The target is RNA polymerase sigma-70 factor.

Target sequence: MLNRIAEGDEQAFRTVYEQYAGQMYHNALRFTKHPEWARDLTQEIFFRIWTSRRKLREVERFDAYLYVVARNCIFNELKKQLPLSGSNEFLEAYLQYDHAAVHDSVEAKDLESRLMAAIAGLPQQMQTVFRLSRFEGLTHDQIAERMNISPTTSKSYIVRALLSIRKQLAQQGDTLLCLSWLLFQAR

Starting minibinder sequence: SKELEERLQALVDLYLRIDQMIRDNFEDLQTAGGKDRRMIIDMIRDLNKLLTQVDHMIEAVEAAMQ

In silico complex, binder last:
Amino acid sequence: MLNRIAEGDEQAFRTVYEQYAGQMYHNALRFTKHPEWARDLTQEIFFRIWTSRRKLREVERFDAYLYVVARNCIFNELKKQLPLSGSNEFLEAYLQYDHAAVHDSVEAKDLESRLMAAIAGLPQQMQTVFRLSRFEGLTHDQIAERMNISPTTSKSYIVRALLSIRKQLAQQGDTLLCLSWLLFQAR
Amino acid sequence: SKELEERLQALVDLYLRIDQMIRDNFEDLQTAGGKDRRMIIDMIRDLNKLLTQVDHMIEAVEAAMQ
């Protein structure tokens, strides 16, 4: 099937599209949370598979290849929102297939203690903005009014707080789990 | 300069958008199993790699503003 598509067989491609398009839409929707974006991504994924179809001769697992193409389409869309820079070369270097397993066996209490220590180590104004935003759920406009700062400053403090936390926990190898705990606390 | 301040704001807004995508995917991870769980974890990992690049760009812009 894949070798026929690689040689330009449009009927073979249509068969694969009909088989996988629903799954791709579902996966795109899970990652983006936006139905229109997920629909556009699904179309872009299959357009890229067709235009690069000769690569299919070297593909052993088509579902894994679909994931790589989908990931690259998402990153290309996010890339359009970046100012022009060298970041495009970084993203293109990660276009290759990679499915590394991730284990989530870290103890919850130890992670929570490390997160709270990282938050407590922030400069006081950043710590306050982070807590109001993530633990109390205030908008940047509400934080700006309460703290007599601009909404732009509130956004910058959140980003700098996240940067500091990520760097501290990355030295300990816990970046993914740290973000999991930040998600639970922000709810 | 004014250009650097506008670039910084665009990078901050992008950072927060990617962070929101990561948080939404972590929420889905709580109920996901099997292959879906691994795909969600891989997406979160890749989004974190992109945030690291955005961090470097923010630091570069901030250094240029000094």

All structures and binding effects described here are computed predictions, not measurements.

## Variant 1: D19K

Binder D19, in the first helix, forms a salt bridge with target R134. Reversing its charge with D19K is predicted to impair binding, and the starting design remains the parent. The variant cannot be placed reliably on the target, probably because lysine turns an attraction to arginine into a repulsion.

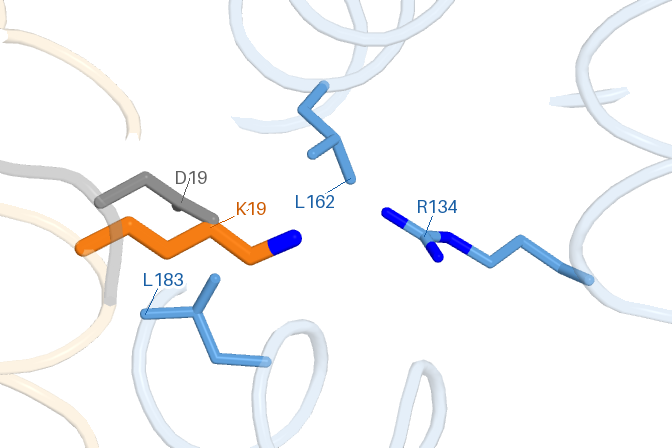
D19K near target R134, L162 and L183, with the old side chain gray, the new one orange and target residues blue. These views use one predicted model apiece and draw its polar contacts as dashes; only those that persist from model to model count as bonds in the text.

## Variant 2: Q30R and Q53E

Binder Q30 rests against target F184, and binder Q53 against target F90. With Q30R and Q53E, computed binding is essentially unchanged, so the parent stays. The arginine only grazes target Q185, while the glutamate keeps the F90 contact, plausibly because it resembles glutamine in shape.

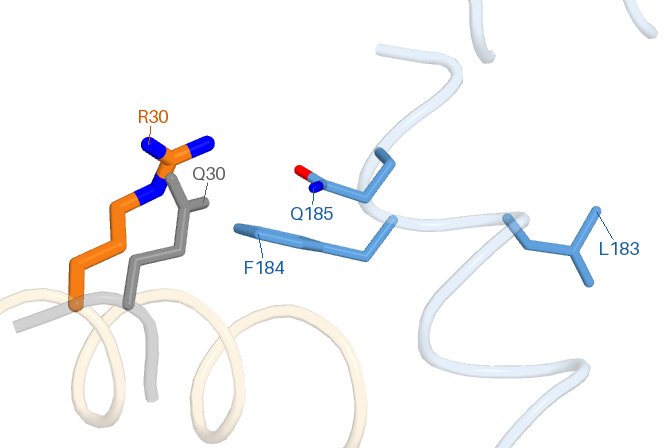
Q30R beside target L183, F184 and Q185.

## Variant 3: M39N and R45H

M39N replaces a methionine lying against target Y67, and R45H an arginine that brushes target V102. The pair is predicted to be harmless but is not kept. Binder N39 has no lasting partner, whereas H45 hydrogen-bonds to target Y97 and contacts target L176. Gains and losses may cancel.

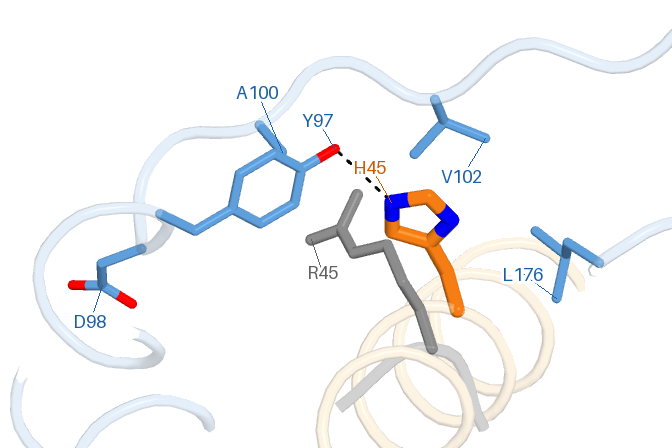
R45H with target Y97, V102 and L176.

## Variant 4: E27I

Binder E27 has no persistent contact with the target. E27I leaves the modelled interface about as good as before, and the parent stands. Isoleucine finds no partner either, which may explain why such different chemistry is tolerated.

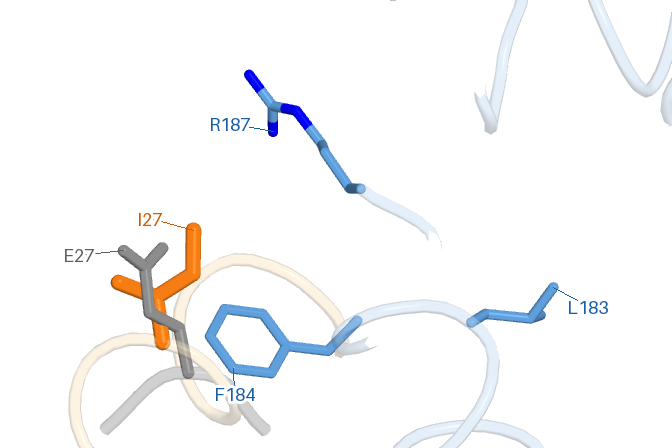
E27I near target L183, F184 and R187.

## Variant 5: Y15W and R17I

Binder Y15 lies against target V159 and L162, while binder R17 hydrogen-bonds to target Q81. With Y15W and R17I, computed binding goes down, and both are dropped. No dependable binding geometry emerges. Tryptophan may be too bulky and isoleucine cannot supply the side-chain hydrogen bond, but their effects cannot be separated.

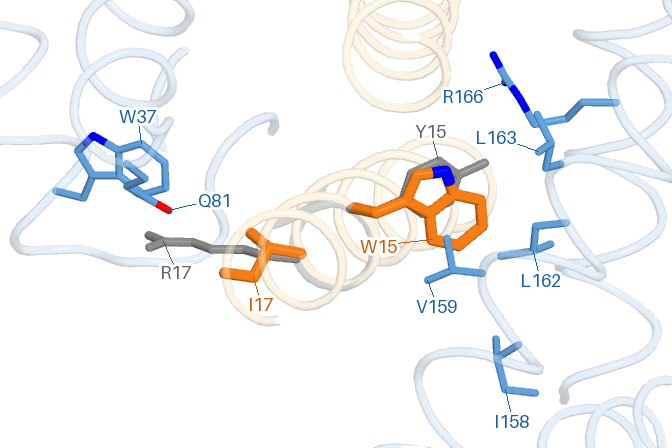
Y15W and R17I laid onto the parent's pose, with target W37, Q81, V159, L162 and R166.

## Variant 6: I40R and K49F

I40R alters a residue at the fringe of target R30, and K49F a lysine resting on target Y94. The combination is predicted to be neutral and is not adopted. The phenylalanine nestles among target F75, F90, A93, Y94 and Y97, but hydrogen bonds from binder M43 to target Y67 and binder T52 to target R166 disappear, perhaps offsetting the added packing.

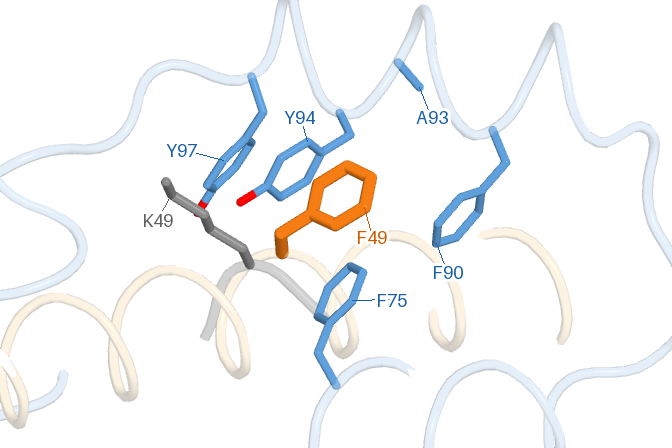
K49F among target F75, F90, A93, Y94 and Y97.

## Variant 7: I18R and N25D

Binder I18 has no stable target contact, and binder N25 leans on target F31. Together, I18R and N25D are predicted to be harmful, so the parent is retained. The binder's placement becomes uncertain. A charge beside the aromatic ring could be costly, though the arginine could equally be responsible.

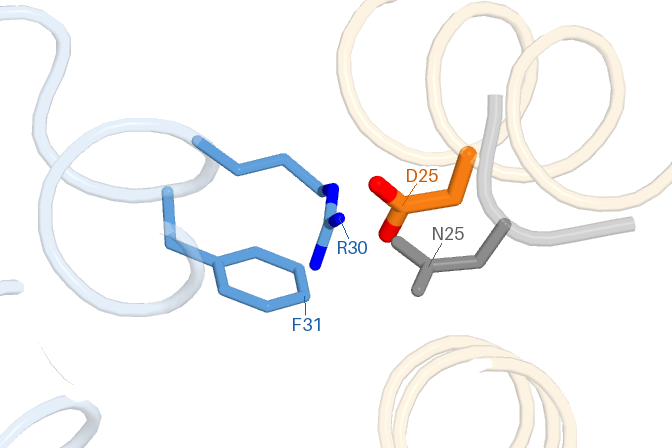
N25D beside target R30 and F31.

## Variant 8: D19N

D19N keeps the shape of the aspartate paired with target R134 but removes its charge. The modelled interface deteriorates, and the change is discarded. As with lysine, no well-defined complex results. Since even a neutral look-alike falls short, the negative charge itself appears to matter.

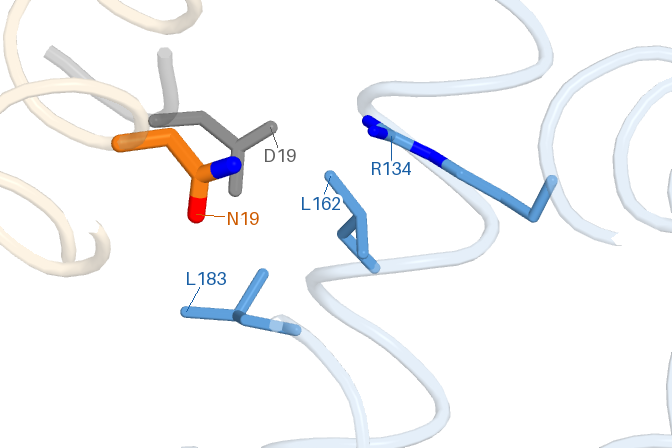
D19N near target R134, L162 and L183.

## Variant 9: K35W and Q53E

In the second helix, binder K35 forms a salt bridge with target D63, and binder Q53 touches target F90. K35W with Q53E is predicted to improve binding greatly, and this variant becomes the parent.

The tryptophan spreads across target Q23, M24, N27 and Y67, while the glutamate stays on F90. The binder also shifts: its Y15 gains a hydrogen bond to target R166, and its L14 replaces R7 and L11 against target P83. Burial of the broad ring is a plausible cause, since Q53E was part of a neutral pair earlier, but neither change is tested alone.

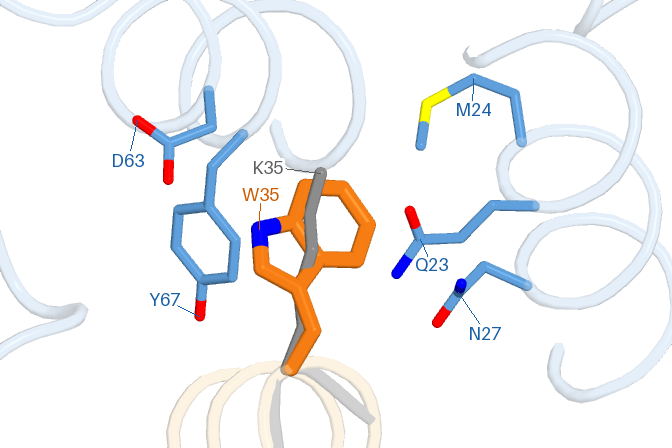
K35W with target Q23, M24, N27, D63 and Y67, the old binder laid onto the new pose.

## Variant 10: M21D and D42Y

Binder M21 contacts target L78, and binder D42 hydrogen-bonds to target Y67 and pairs with target R71. Computed binding falls sharply with M21D and D42Y, and neither is kept. The complex is too uncertain to read contacts from. Placing a charge against leucine and removing a salt bridge are both credible causes.

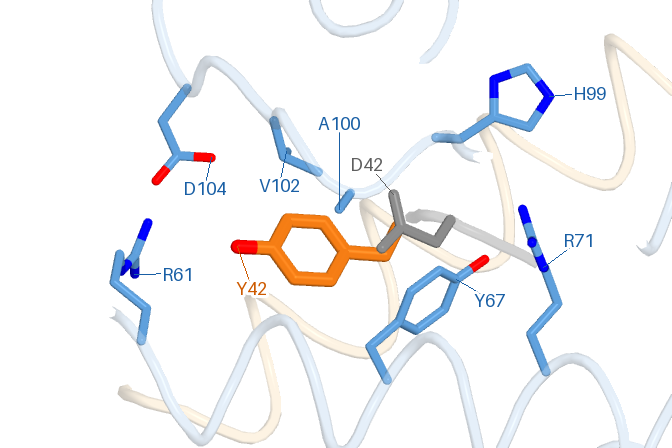
D42Y with target Y67, R71 and H99.

## Variant 11: D55E

Binder D55 touches target L163 and forms a salt bridge with target R166. Lengthening it with D55E is predicted to be helpful, and the change is carried forward. Glutamate preserves both interactions and also lies against R166. Its extra methylene probably adds packing without sacrificing the charge pair.

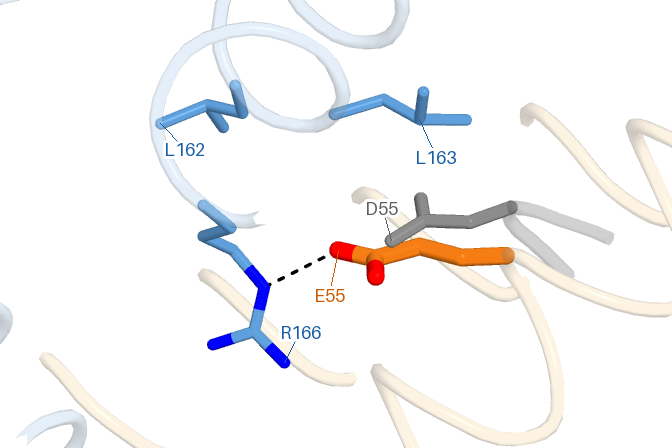
D55E beside target L162, L163 and R166.

## Variant 12: F26I and H56Y

F26I replaces a ring seated on target S180, W181 and F184, while H56Y alters a residue with no regular partner. The modelled interface deteriorates, so the parent stays. Isoleucine keeps the same neighbours and tyrosine finds none, but hydrogen bonds from binder Y15 to target R166 and binder N48 to target S180 are lost. The smaller side chain may seat the binder less well, though H56Y could contribute.

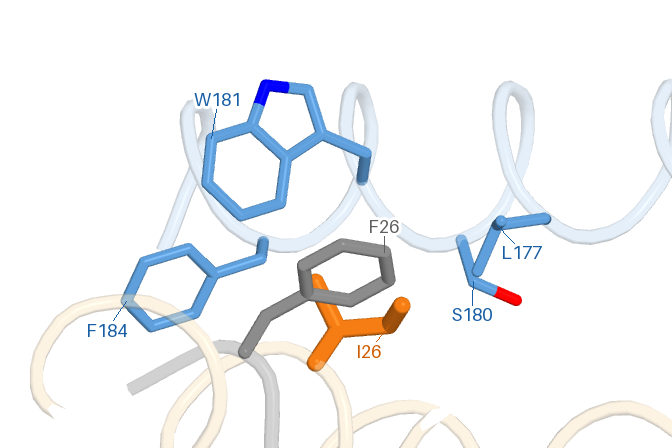
F26I with target L177, S180, W181 and F184.

## Variant 13: N48T

Binder N48 hydrogen-bonds to target R166 and S180 and touches target L176. N48T is predicted to impair binding severely and is rejected. Only the L176 contact survives. Threonine is polar too, but its short, branched side chain probably cannot span the partners that the amide links.

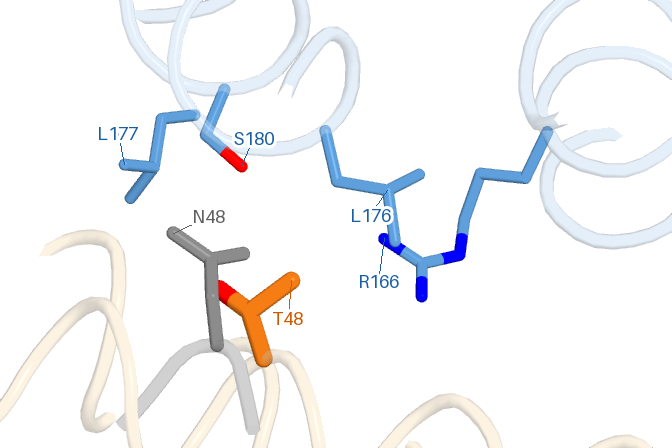
N48T with target R166, L176, L177 and S180.

## Variant 14: Y15L and D28F

Binder Y15 covers target V159 and L162 and hydrogen-bonds to target R166, while binder D28 pairs with target R30. Y15L and D28F together are predicted to be very harmful and are not retained. The binder has no convincing placement. Neither hydrophobic replacement can make its predecessor's polar interaction, so either could account for the loss.

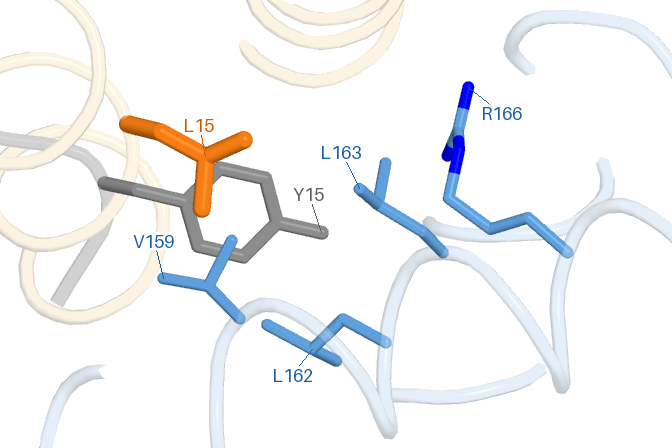
Y15L near target V159, L162, L163 and R166.

## Variant 15: M43E and E55S

Binder M43 sits against target F31 and I74, and binder E55 touches target L163 and pairs with target R166. With M43E and E55S, computed binding drops steeply, and the parent stands. The binder shifts, its E43 makes no lasting contact, and its S55 keeps only L163. A charge facing a hydrophobic patch and the missing salt bridge may both contribute.

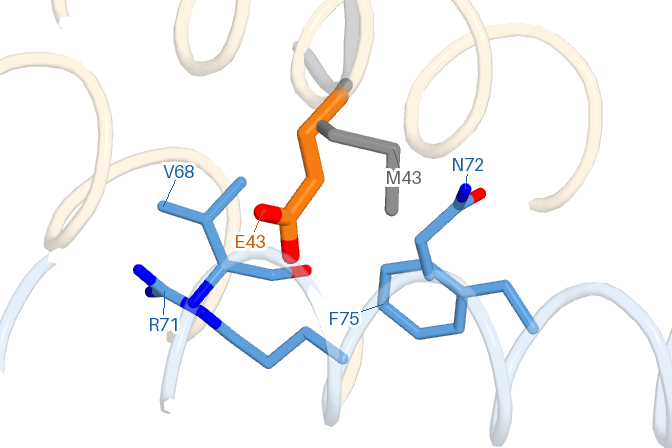
M43E with target V68, R71, N72 and F75, the old binder laid onto the new pose.

## Variant 16: R38K and D46N

Binder R38 meets target Y67 through packing and a backbone hydrogen bond, while binder D46 pairs with target R71 and touches target F75. The modelled interface improves with R38K and D46N, and both enter the parent.

Lysine keeps the Y67 contacts, and asparagine stays on F75 without the salt bridge. Binder M43 now reaches target R71, and binder L50 reaches target K79. A neutral amide may suit the aromatic neighbour better, but the gain cannot be assigned to either change.

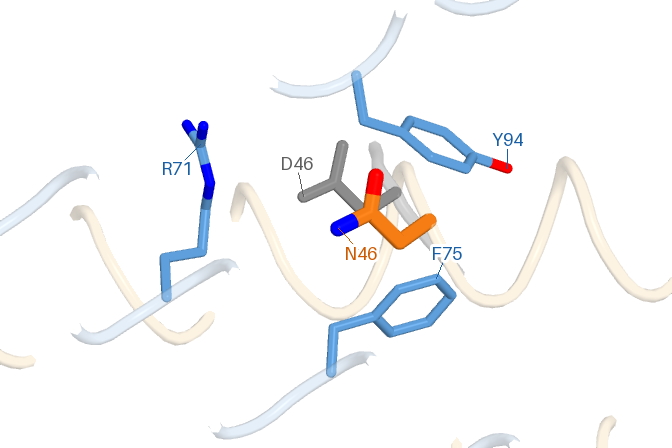
D46N beside target R71, F75 and Y94.

## Variant 17: E55L

E55L replaces the glutamate that lies on target L163 and forms a salt bridge with target R166. Computed binding goes down markedly, and the change is dropped. Leucine only skims target V159 and L163, and binder Y15 and N48 each lose a hydrogen bond to R166. Alongside the aspartate and serine variants, this suggests that an acid here holds the arginine in place for its other partners.

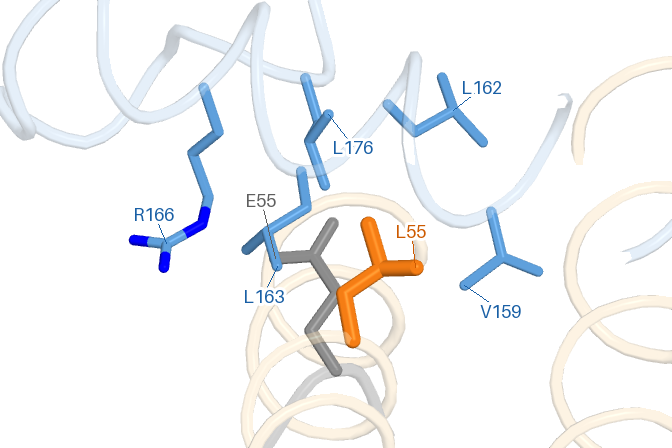
E55L with target V159, L163 and R166.

## What the target asks of a binder

The best design overall carries K35W, R38K, D46N, Q53E and D55E, and is predicted to bind far better than the starting design.

Final sequence: SKELEERLQALVDLYLRIDQMIRDNFEDLQTAGGWDRKMIIDMIRNLNKLLTEVEHMIEAVEAAMQ

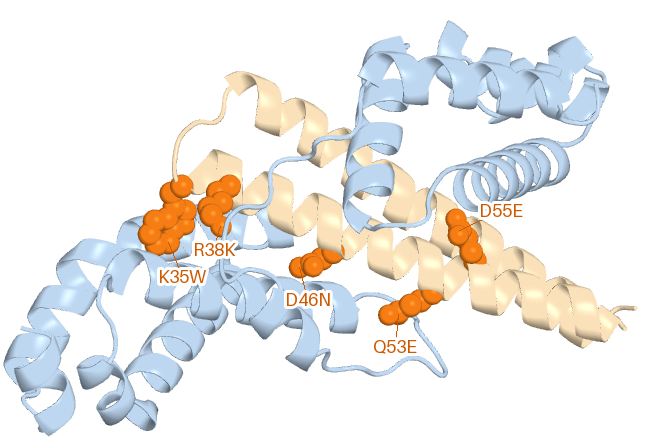
The final complex, with the target pale blue, the binder pale orange and side chains that differ from the start as orange spheres.

The predictions favor precise polar partners for the target's arginines. Single changes give the clearest evidence: binder position 19 prefers an acid opposite target R134, while target R166 is best served by asparagine at binder position 48 and glutamate at 55. Binder Y15 and T52 also hydrogen-bond to R166.

Paired changes, with less certainty, favor tryptophan at binder position 35 against target M24 and Y67, phenylalanine at 26 against target W181 and F184, and hydrophobic side chains at 21 and 43 facing target L78, F31 and I74. They also support keeping binder Y15 and D42, with a neutral amide at 46.

The predictions argue against removing the charge at binder positions 19 or 55, shortening the side chain at 48, or placing acids against hydrophobic patches. Extra contacts alone, as in the variant carrying K49F, need not raise computed binding.